The target is a DUF5666 domain-containing protein from Hyphomonadaceae: MLRSAILGAAFLGLAAPALATTFTFETAKPVDDSRVTVIGTVWTCEGTVCTGDMDRKKVTLRDCKKIAKKTGEITSFKNDKYELSAEDIETCKASARD

The starting antibody Fv, with heavy (HC) and light (LC) chains each numbered sequentially: VH: QVQLQESGPGLVKPSETLSLTCTVSGFSVSNKFLHWVRQAPGKGLEWLGVIYSNVPLHYNTPFTSRLTISVDTSKNQFSLKLSSVTAADTAVYYCARSDDNALAHWGQGTLVTVSS VL: EIVLTQSPDFQSVTPKEKVTITCRASQSIDRYLHWYQQKPDQSPKLLIKHASESLSGIPSRFSGSGSGTDFTLTINSLEAEDAATYYCQQFFRFPLTFGQGTKLEIK

Predicted complex (target, then binder):
Amino acid sequence: MLRSAILGAAFLGLAAPALATTFTFETAKPVDDSRVTVIGTVWTCEGTVCTGDMDRKKVTLRDCKKIAKKTGEITSFKNDKYELSAEDIETCKASARD
Amino acid sequence: QVQLQESGPGLVKPSETLSLTCTVSGFSVSNKFLHWVRQAPGKGLEWLGVIYSNVPLHYNTPFTSRLTISVDTSKNQFSLKLSSVTAADTAVYYCARSDDNALAHWGQGTLVTVSS
Amino acid sequence: EIVLTQSPDFQSVTPKEKVTITCRASQSIDRYLHWYQQKPDQSPKLLIKHASESLSGIPSRFSGSGSGTDFTLTINSLEAEDAATYYCQQFFRFPLTFGQGTKLEIK
């Protein structure tokens, strides 16, 4: 009963779980911790660059502000298709942790 | 056990493309900060660029138009291509992995000579 | 770009003596300064990270100090095997940069 019904319908697992997209943000100064958790994502950091995978399509000012409160001033926030505008980056900087 | 090993042609003609591969073992090239560094004979170390998974993060300023760093996850390798080479590109090329903001793991290096 | 200037460029040293190598950054890099040793025909080896953090497998005679713009690598009792070129390197801001190197030679 439970054993075989999955095979055909789990192949609609071609509609597999949404793939995470790699996002990067950069900070004005190096991030001390190599791993930072913010906005439900663990970010891996080296120097001023942090990288993480999120299940969403684009960058937002709201997310930038949350990251900046945790990590300090943000100078860029992007993925392979979308990049937070220069105007939004400037607004985001006002939320940064000192 | 973390290991990195460079491979590729030791001799490249001027104006051609220098192409190198770093094969790694003991870790996956995914989710690591991977670097290329070079050293001209008798000279100092010069950082070239860094990639994280399939995302090139930074190239050193003189190389932004000529340098491509890429990852092949299926082969557990990452690669360097440097176009339009001259004799000034003759160097030992190192691949490296950074941890905790330091270049902790290095390949053995491979000499590439650019000569007619 | 952050320039790292090492001093001296070259030093001939007697075994058992104390050796001091300096690295000056063109701007503050906090503690994001690392030291590497490169022996002839070998790849660089990380000696000291974050200015002063010791590493497993590195002899205790190697120590680092400094923050901001002025950094020092010290070898407290030089061994013959320490003949090498030493580089400082900053990881404060991209592009990453190295000092020009300090070559140590045994008398």
């Amino acid at each position: 009963m439970l054993r075989s019904a999955i095979l055909g319908a789990a192949f609609l697992g071609l509609a597999a779980p949404a793939l995470a997209t790699t996002f990067t943000f950069e900070t004005a100064k190096p991030v001390d911790d190599s791993r930072v958790t913010v906005i439900g994502t663990v970010w891996t950091c080296e120097g001023t660059v942090c990288t993480g995978d999120m299940d969403r399509k684009k960058v937002t000012l709201r997310d930038c502000k949350k990251i900046a409160k945790k990590t300090g001033e943000i100078t860029s926030f992007k993925n392979d298709k979308y990049e937070l505008s220069a105007e939004d980056i400037e607004t985001c900087k006002a939320s940064a942790r000192d | 056990q973390v290991q990195l090993q460079e491979s590729g042609p030791g001799l490249v003609k001027p104006s051609e493309t220098l192409s190198l591969t770093c094969t790694v073992s003991g870790f996956s090239v995914s989710n690591k900060f991977l670097h290329w560094v070079r050293q001209a004979p008798g000279k100092g170390l010069e950082w070239l660029g860094v990639i994280y998974s399939n995302v090139p993060l930074h190239y050193n300023t003189p190389f932004t138009s000529r340098l491509t760093i890429s990852v092949d996850t299926s082969k557990n390798q990452f690669s360097l291509k440097l176009s339009s080479v001259t004799a000034a590109d003759t160097a030992v090329y190192y691949c490296a992995r950074s941890d905790d903001n330091a270049l902790a793991h290095w390949g053995q290096g491979t000499l590439v000579t650019v000569s007619s | 770009e952050i320039v790292l200037t090492q001093s001296p460029d070259f030093q001939s040293v007697t075994p058992k003596e104390k050796v001091t190598i300096t690295c000056r950054a063109s701007q503050s890099i906090d503690r994001y300064l690392h030291w590497y040793q490169q022996k002839p025909d070998q790849s660089p080896k990380l000696l000291i990270k974050h200015a002063s953090e010791s590493l497993s497998g590195i002899p205790s005679r190697f120590s680092g100090s400094g923050s901001g713009t002025d950094f020092t690598l010290t070898i407290n009792s030089l061994e013959a095997e320490d003949a090498a070129t030493y580089y400082c390197q900053q990881f404060f801001r991209f592009p990453l940069t190295f000092g020009q190197g300090t070559k140590l030679e045994i008398k």

None of these binders has been made or assayed; all structures and binding effects are predictions.

## Round 1: HC H58Q

Does HC H58Q enhance affinity, reduce it or leave it alone? It sharply reduces predicted affinity. HC His58 rests against target Glu26 and hydrogen-bonds to it. Glutamine can also form hydrogen bonds, but this variant has no reliable modelled placement. The starting design remains the template, our best so far.

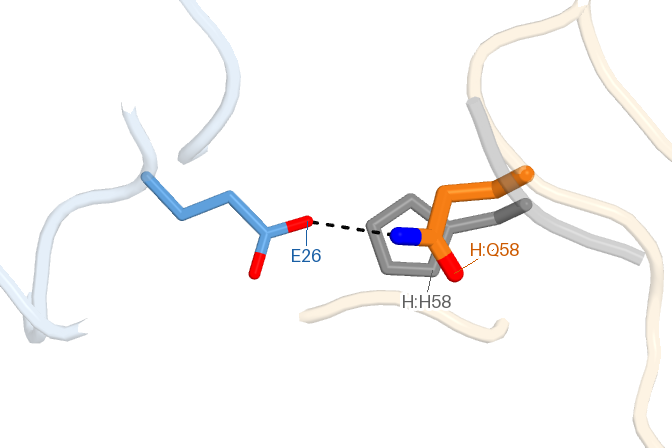
HC H58Q beside target Glu26, with the old side chain gray, the new one orange and the target blue. Throughout, dashed lines are the polar contacts of just the one model drawn; the discussion ignores those that don't recur across predictions.

## Round 2: HC F33I and LC F94Y

Is the variant with HC F33I and LC F94Y a worse binder than the template? Yes, it is predicted to be far worse. HC Phe33 covers target Thr44, Cys45, Glu46 and Val49, and LC Phe94 also meets Val49. The new contacts are uncertain, and neither mutation can be blamed alone.

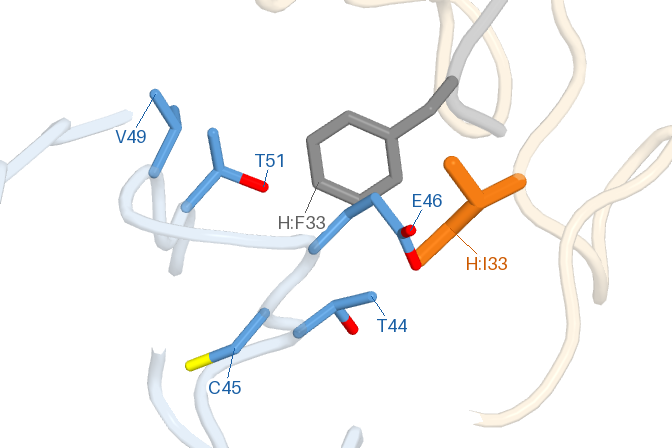
HC F33I with target Thr44, Cys45, Glu46, Val49 and Thr51.

## Round 3: LC F91S

True or false: LC F91S strengthens binding? False; predicted binding weakens. LC Phe91 lies against target Glu46 and Gly47. Serine is probably too small to replace that surface, though the model cannot place this variant with confidence.

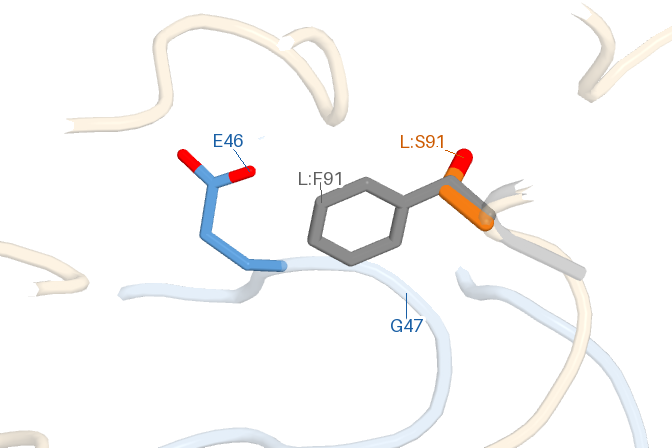
LC F91S overlaid on the template's pose, near target Glu46 and Gly47.

## Round 4: HC F33H

Would you expect HC F33H to push affinity up or down? Down, the prediction says. Histidine keeps a ring, but a smaller, more polar one that may suit the patch around target Cys45 and Val49 less well. No dependable structure shows where it sits.

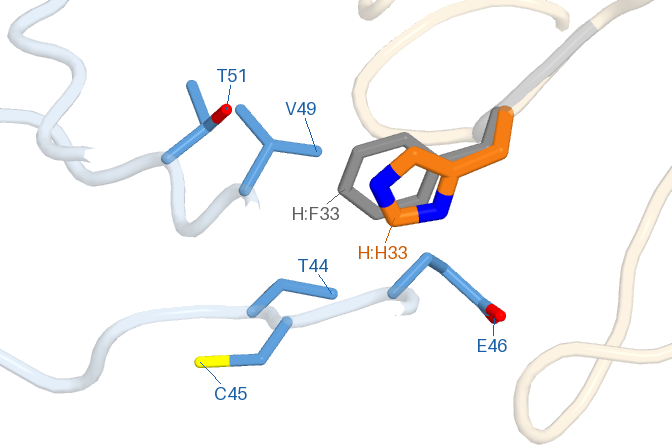
HC F33H overlaid on the template's pose, near target Thr44, Cys45, Glu46 and Val49.

## Round 5: HC H58N

Is HC H58N helpful, harmful or neutral? It is very harmful to computed affinity. Asparagine may be too short to reach target Glu26 as histidine does, although the resulting geometry is unclear.

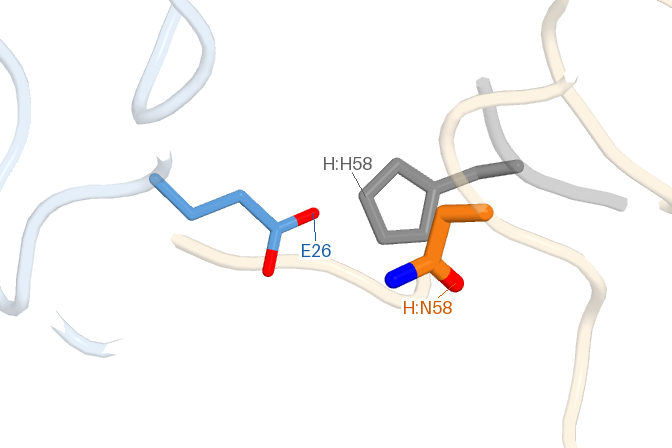
HC H58N beside target Glu26.

## Round 6: LC R31K

Does LC R31K make a worse binder? No, it is predicted to make a better one. LC Arg31 has no lasting target contact, whereas lysine forms a salt bridge with target Asp32. Both are positive, so the gain likely comes from where the charge sits. The mutation joins the template.

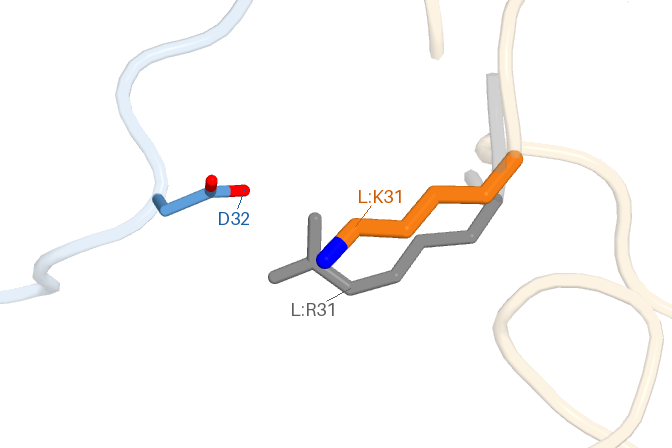
LC R31K beside target Asp32.

## Round 7: HC H58Y

Is it true that HC H58Y tightens binding? No; predicted binding is much weaker, and no trustworthy arrangement emerges. With glutamine, asparagine and tyrosine all falling short, the contact with target Glu26 seems to need histidine's particular shape and hydrogen-bonding geometry.

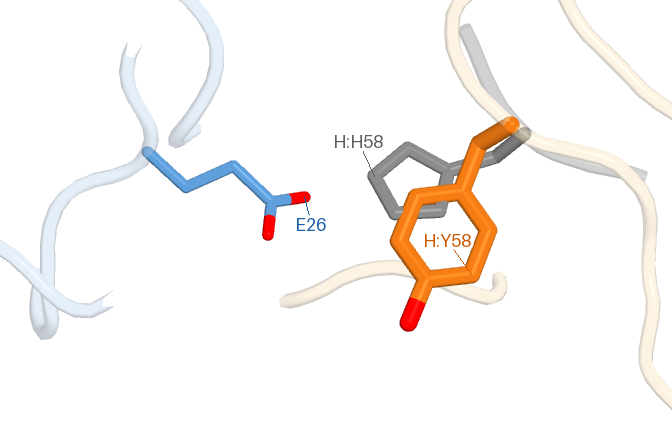
HC H58Y beside target Glu26.

## Round 8: HC Y52G

Which way does HC Y52G move affinity? Up, in the model. HC Tyr52 hydrogen-bonds to target Thr44 and leans on both Thr44 and Thr51, while glycine only grazes Thr51. But its neighbours gain: HC Ser53 and HC Leu57 now pack against Thr51, and the serine adds a hydrogen bond. Removing the bulky ring probably lets the loop settle against the target's strand. The template takes this mutation too.

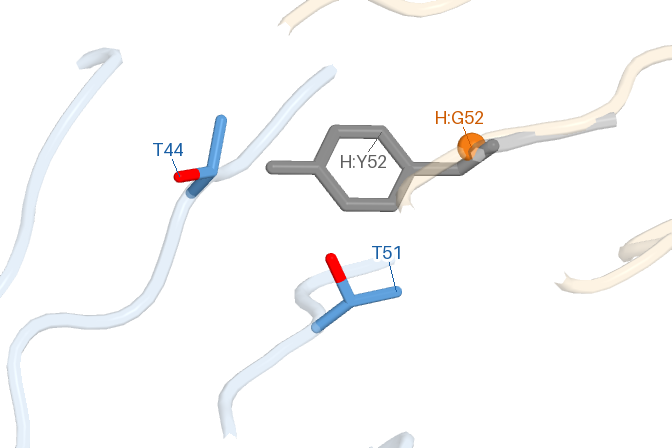
HC Y52G with target Thr44 and Thr51.

## Round 9: HC S53V and HC H58G

How would you classify HC S53V plus HC H58G: enhancing, reducing or neutral? The pair greatly reduces predicted affinity. The hydrogen bonds to target Thr51 and Glu26 disappear, and neither replacement holds a stable contact. New contacts elsewhere, including a hydrogen bond from HC His35 to target Glu46, apparently cannot compensate.

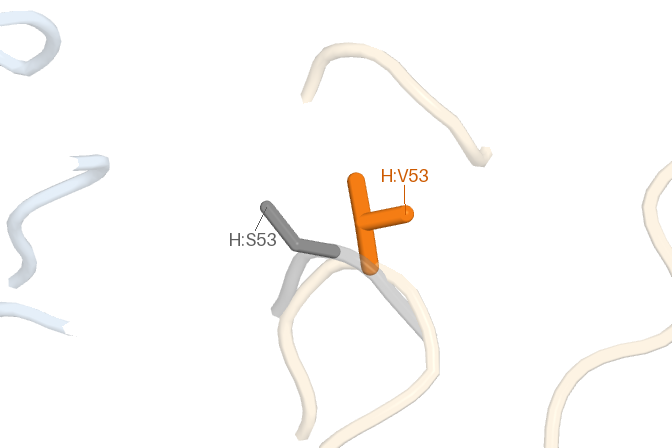
HC S53V, with the old binder overlaid on the new pose.

## Round 10: HC D99G and HC D100G

Is binding worse with HC D99G and HC D100G? No, the prediction is better. HC residue 99 bonds to target Glu46 through its backbone, which glycine preserves, and HC residue 100 only brushes the target either way. HC Asn101 gains a hydrogen bond to the backbone of target Val31. Shedding two negative charges near target Glu46 and Asp32 plausibly eases repulsion, though each mutation's share is unknown. Both enter the template.

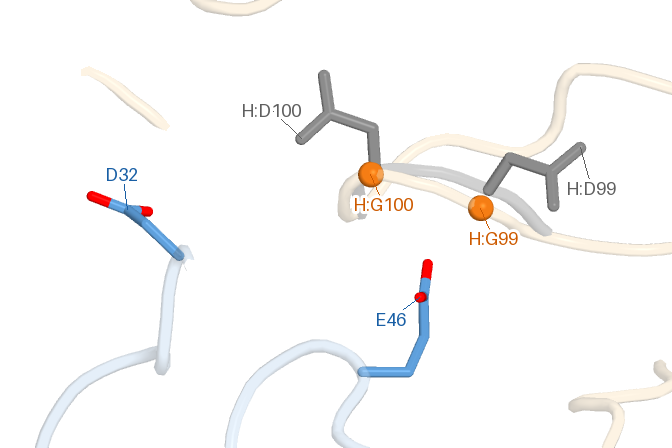
HC D99G and HC D100G with target Asp32 and Glu46.

## Round 11: LC F91G

True or false: LC F91G improves binding? False; modelled binding gets far weaker. The ring's packing against target Glu46 and Gly47 gives way to a faint touch on Pro30. HC Asn101 also loses its bonds to the backbone of target Val31 and Gly47, suggesting that the ring supports the neighbouring HC loop.

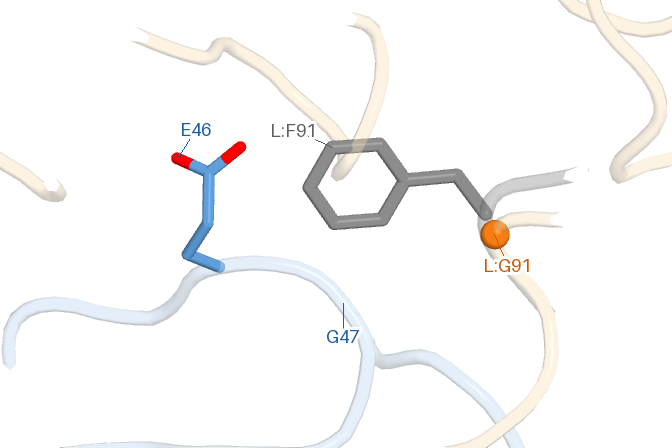
LC F91G with target Glu46 and Gly47.

## Round 12: LC F91E

Does LC F91E send affinity up or down? Steeply down, by prediction. The new glutamate still touches target Glu46, but sets one negative charge beside another. Repulsion may explain why HC Gly99 and HC Asn101 lose their backbone hydrogen bonds to that residue.

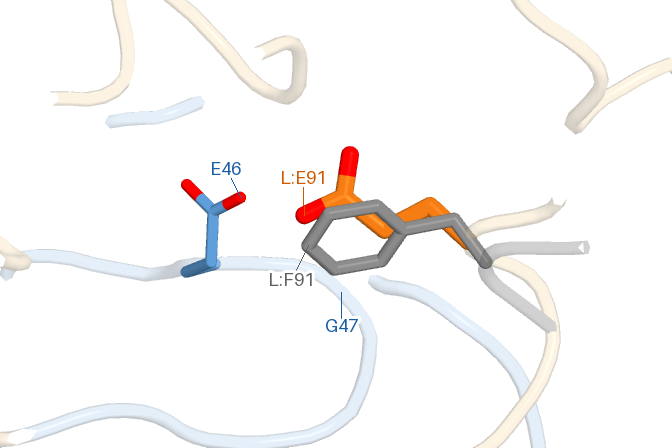
LC F91E with target Glu46 and Gly47.

## Round 13: HC N101D and LC F91W

Are HC N101D and LC F91W together a gain, a loss or neither? They are a large predicted loss. HC Asn101 hydrogen-bonds to target Val31, Glu46 and Gly47; aspartate gives up those bonds and brings a like charge near target Asp32. The tryptophan keeps contact with Glu46 but not Gly47. Either mutation could be responsible.

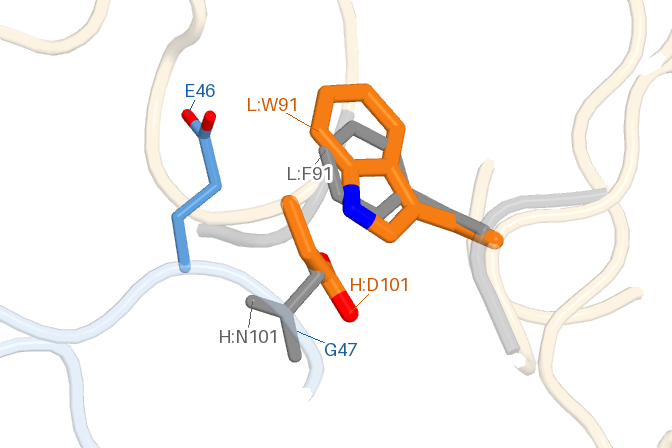
HC N101D and LC F91W near target Glu46 and Gly47, with the old binder overlaid on the new pose.

## Round 14: HC H58K and LC Y32M

Does HC H58K with LC Y32M bind worse than the template? Yes, the model says it does. Lysine forms a salt bridge with target Glu26 and touches Val49. Methionine keeps tyrosine's contact with target Pro30 but loses its hydrogen bond to Asp32, and the LC Lys31 salt bridge goes too. Those losses may outweigh the new bridge, but the mutations are not tested separately.

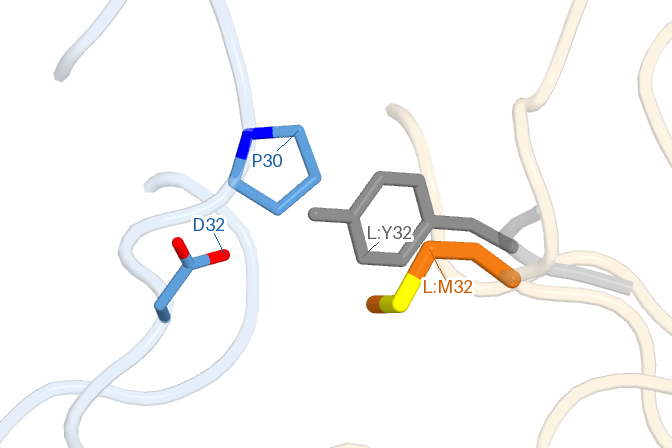
LC Y32M with target Pro30 and Asp32.

## Round 15: LC K31R and LC F92Y

Is it true that LC K31R plus LC F92Y strengthens binding? No; predicted binding is essentially unchanged. Arginine gives up the salt bridge to target Asp32, while tyrosine sits on target Pro30 as phenylalanine does. The contacts do not explain why losing the bridge costs so little here. The template stays.

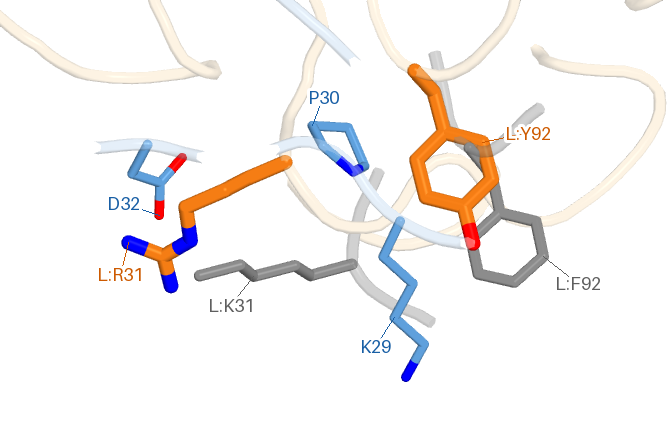
LC K31R and LC F92Y with target Lys29, Pro30 and Asp32.

## Round 16: HC G99A

What is your guess for HC G99A, up or down? Neither direction, it seems, for computed affinity. The backbone hydrogen bond to target Glu46 survives the added methyl group. The template keeps glycine.

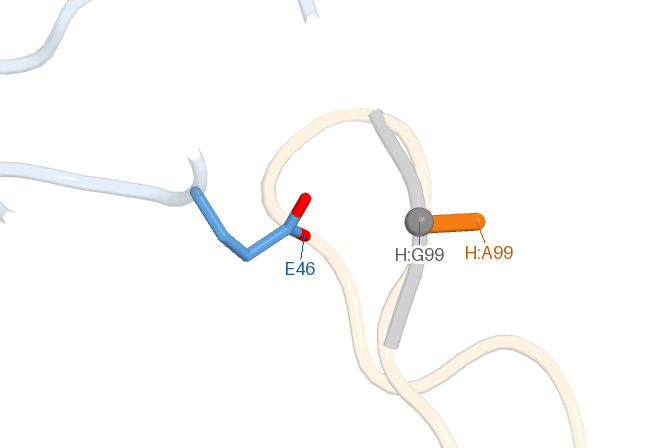
HC G99A near target Glu46, with the old binder overlaid on the new pose.

## Round 17: HC S98T and HC G100N

Do HC S98T and HC G100N enhance, reduce or preserve affinity? Together they reduce predicted affinity. Threonine retains serine's hydrogen bond and packing with target Glu46, while asparagine finds no steady partner. HC His35 gains a bond to Glu46, but HC Gly99 and HC Asn101 lose their backbone bonds to it, so one or both mutations may distort the loop.

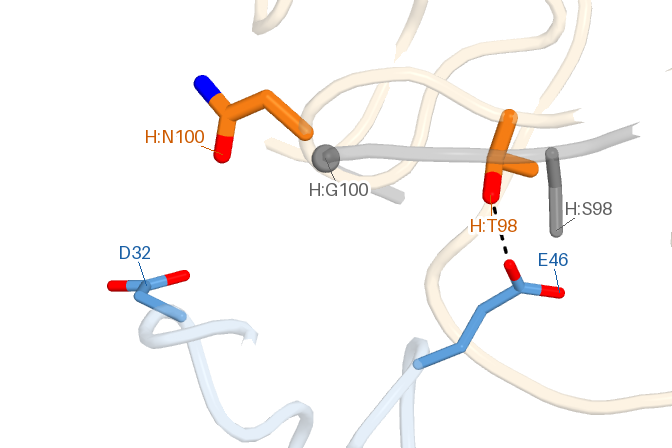
HC S98T and HC G100N with target Asp32 and Glu46.

## What this target wants

The best design carries LC R31K, HC Y52G, HC D99G and HC D100G, and is predicted to bind far better than the start: VH: QVQLQESGPGLVKPSETLSLTCTVSGFSVSNKFLHWVRQAPGKGLEWLGVIGSNVPLHYNTPFTSRLTISVDTSKNQFSLKLSSVTAADTAVYYCARSGGNALAHWGQGTLVTVSS VL: EIVLTQSPDFQSVTPKEKVTITCRASQSIDKYLHWYQQKPDQSPKLLIKHASESLSGIPSRFSGSGSGTDFTLTINSLEAEDAATYYCQQFFRFPLTFGQGTKLEIK

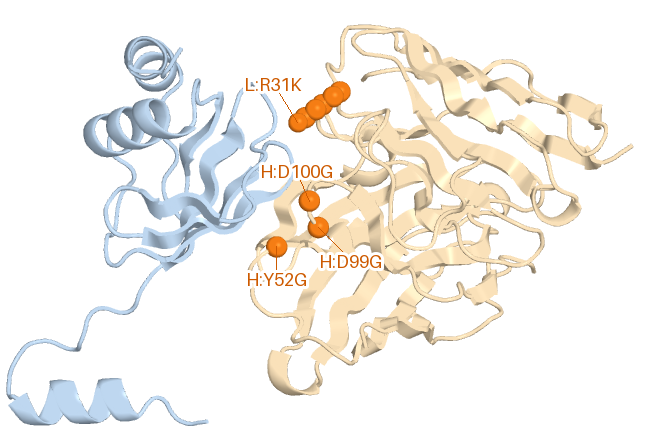
The final complex, with the target pale blue, the binder pale orange and the changed side chains as orange spheres.

The predictions favor a binder that accommodates three acidic target residues. Glu46 takes hydrogen bonds from HC Ser98 and the backbone of HC residues 99 and 101, with glycine or alanine at HC 99, glycine at HC 100 and asparagine at HC 101. Glu26 pairs best with HC His58. Asp32 is served by LC Lys31 and LC Tyr32.

For packing, the predictions favor phenylalanine at HC 33 and LC 91, over the target stretch from Thr44 to Val49, with LC Phe92 on target Pro30 and LC Phe94 on Val49. Glycine at HC 52 appears to make room for HC Ser53 and HC Leu57 to reach target Thr51.

They argue against acidic side chains near target Glu46 or Asp32, smaller or more polar replacements for the two central phenylalanines, and swapping out HC His58.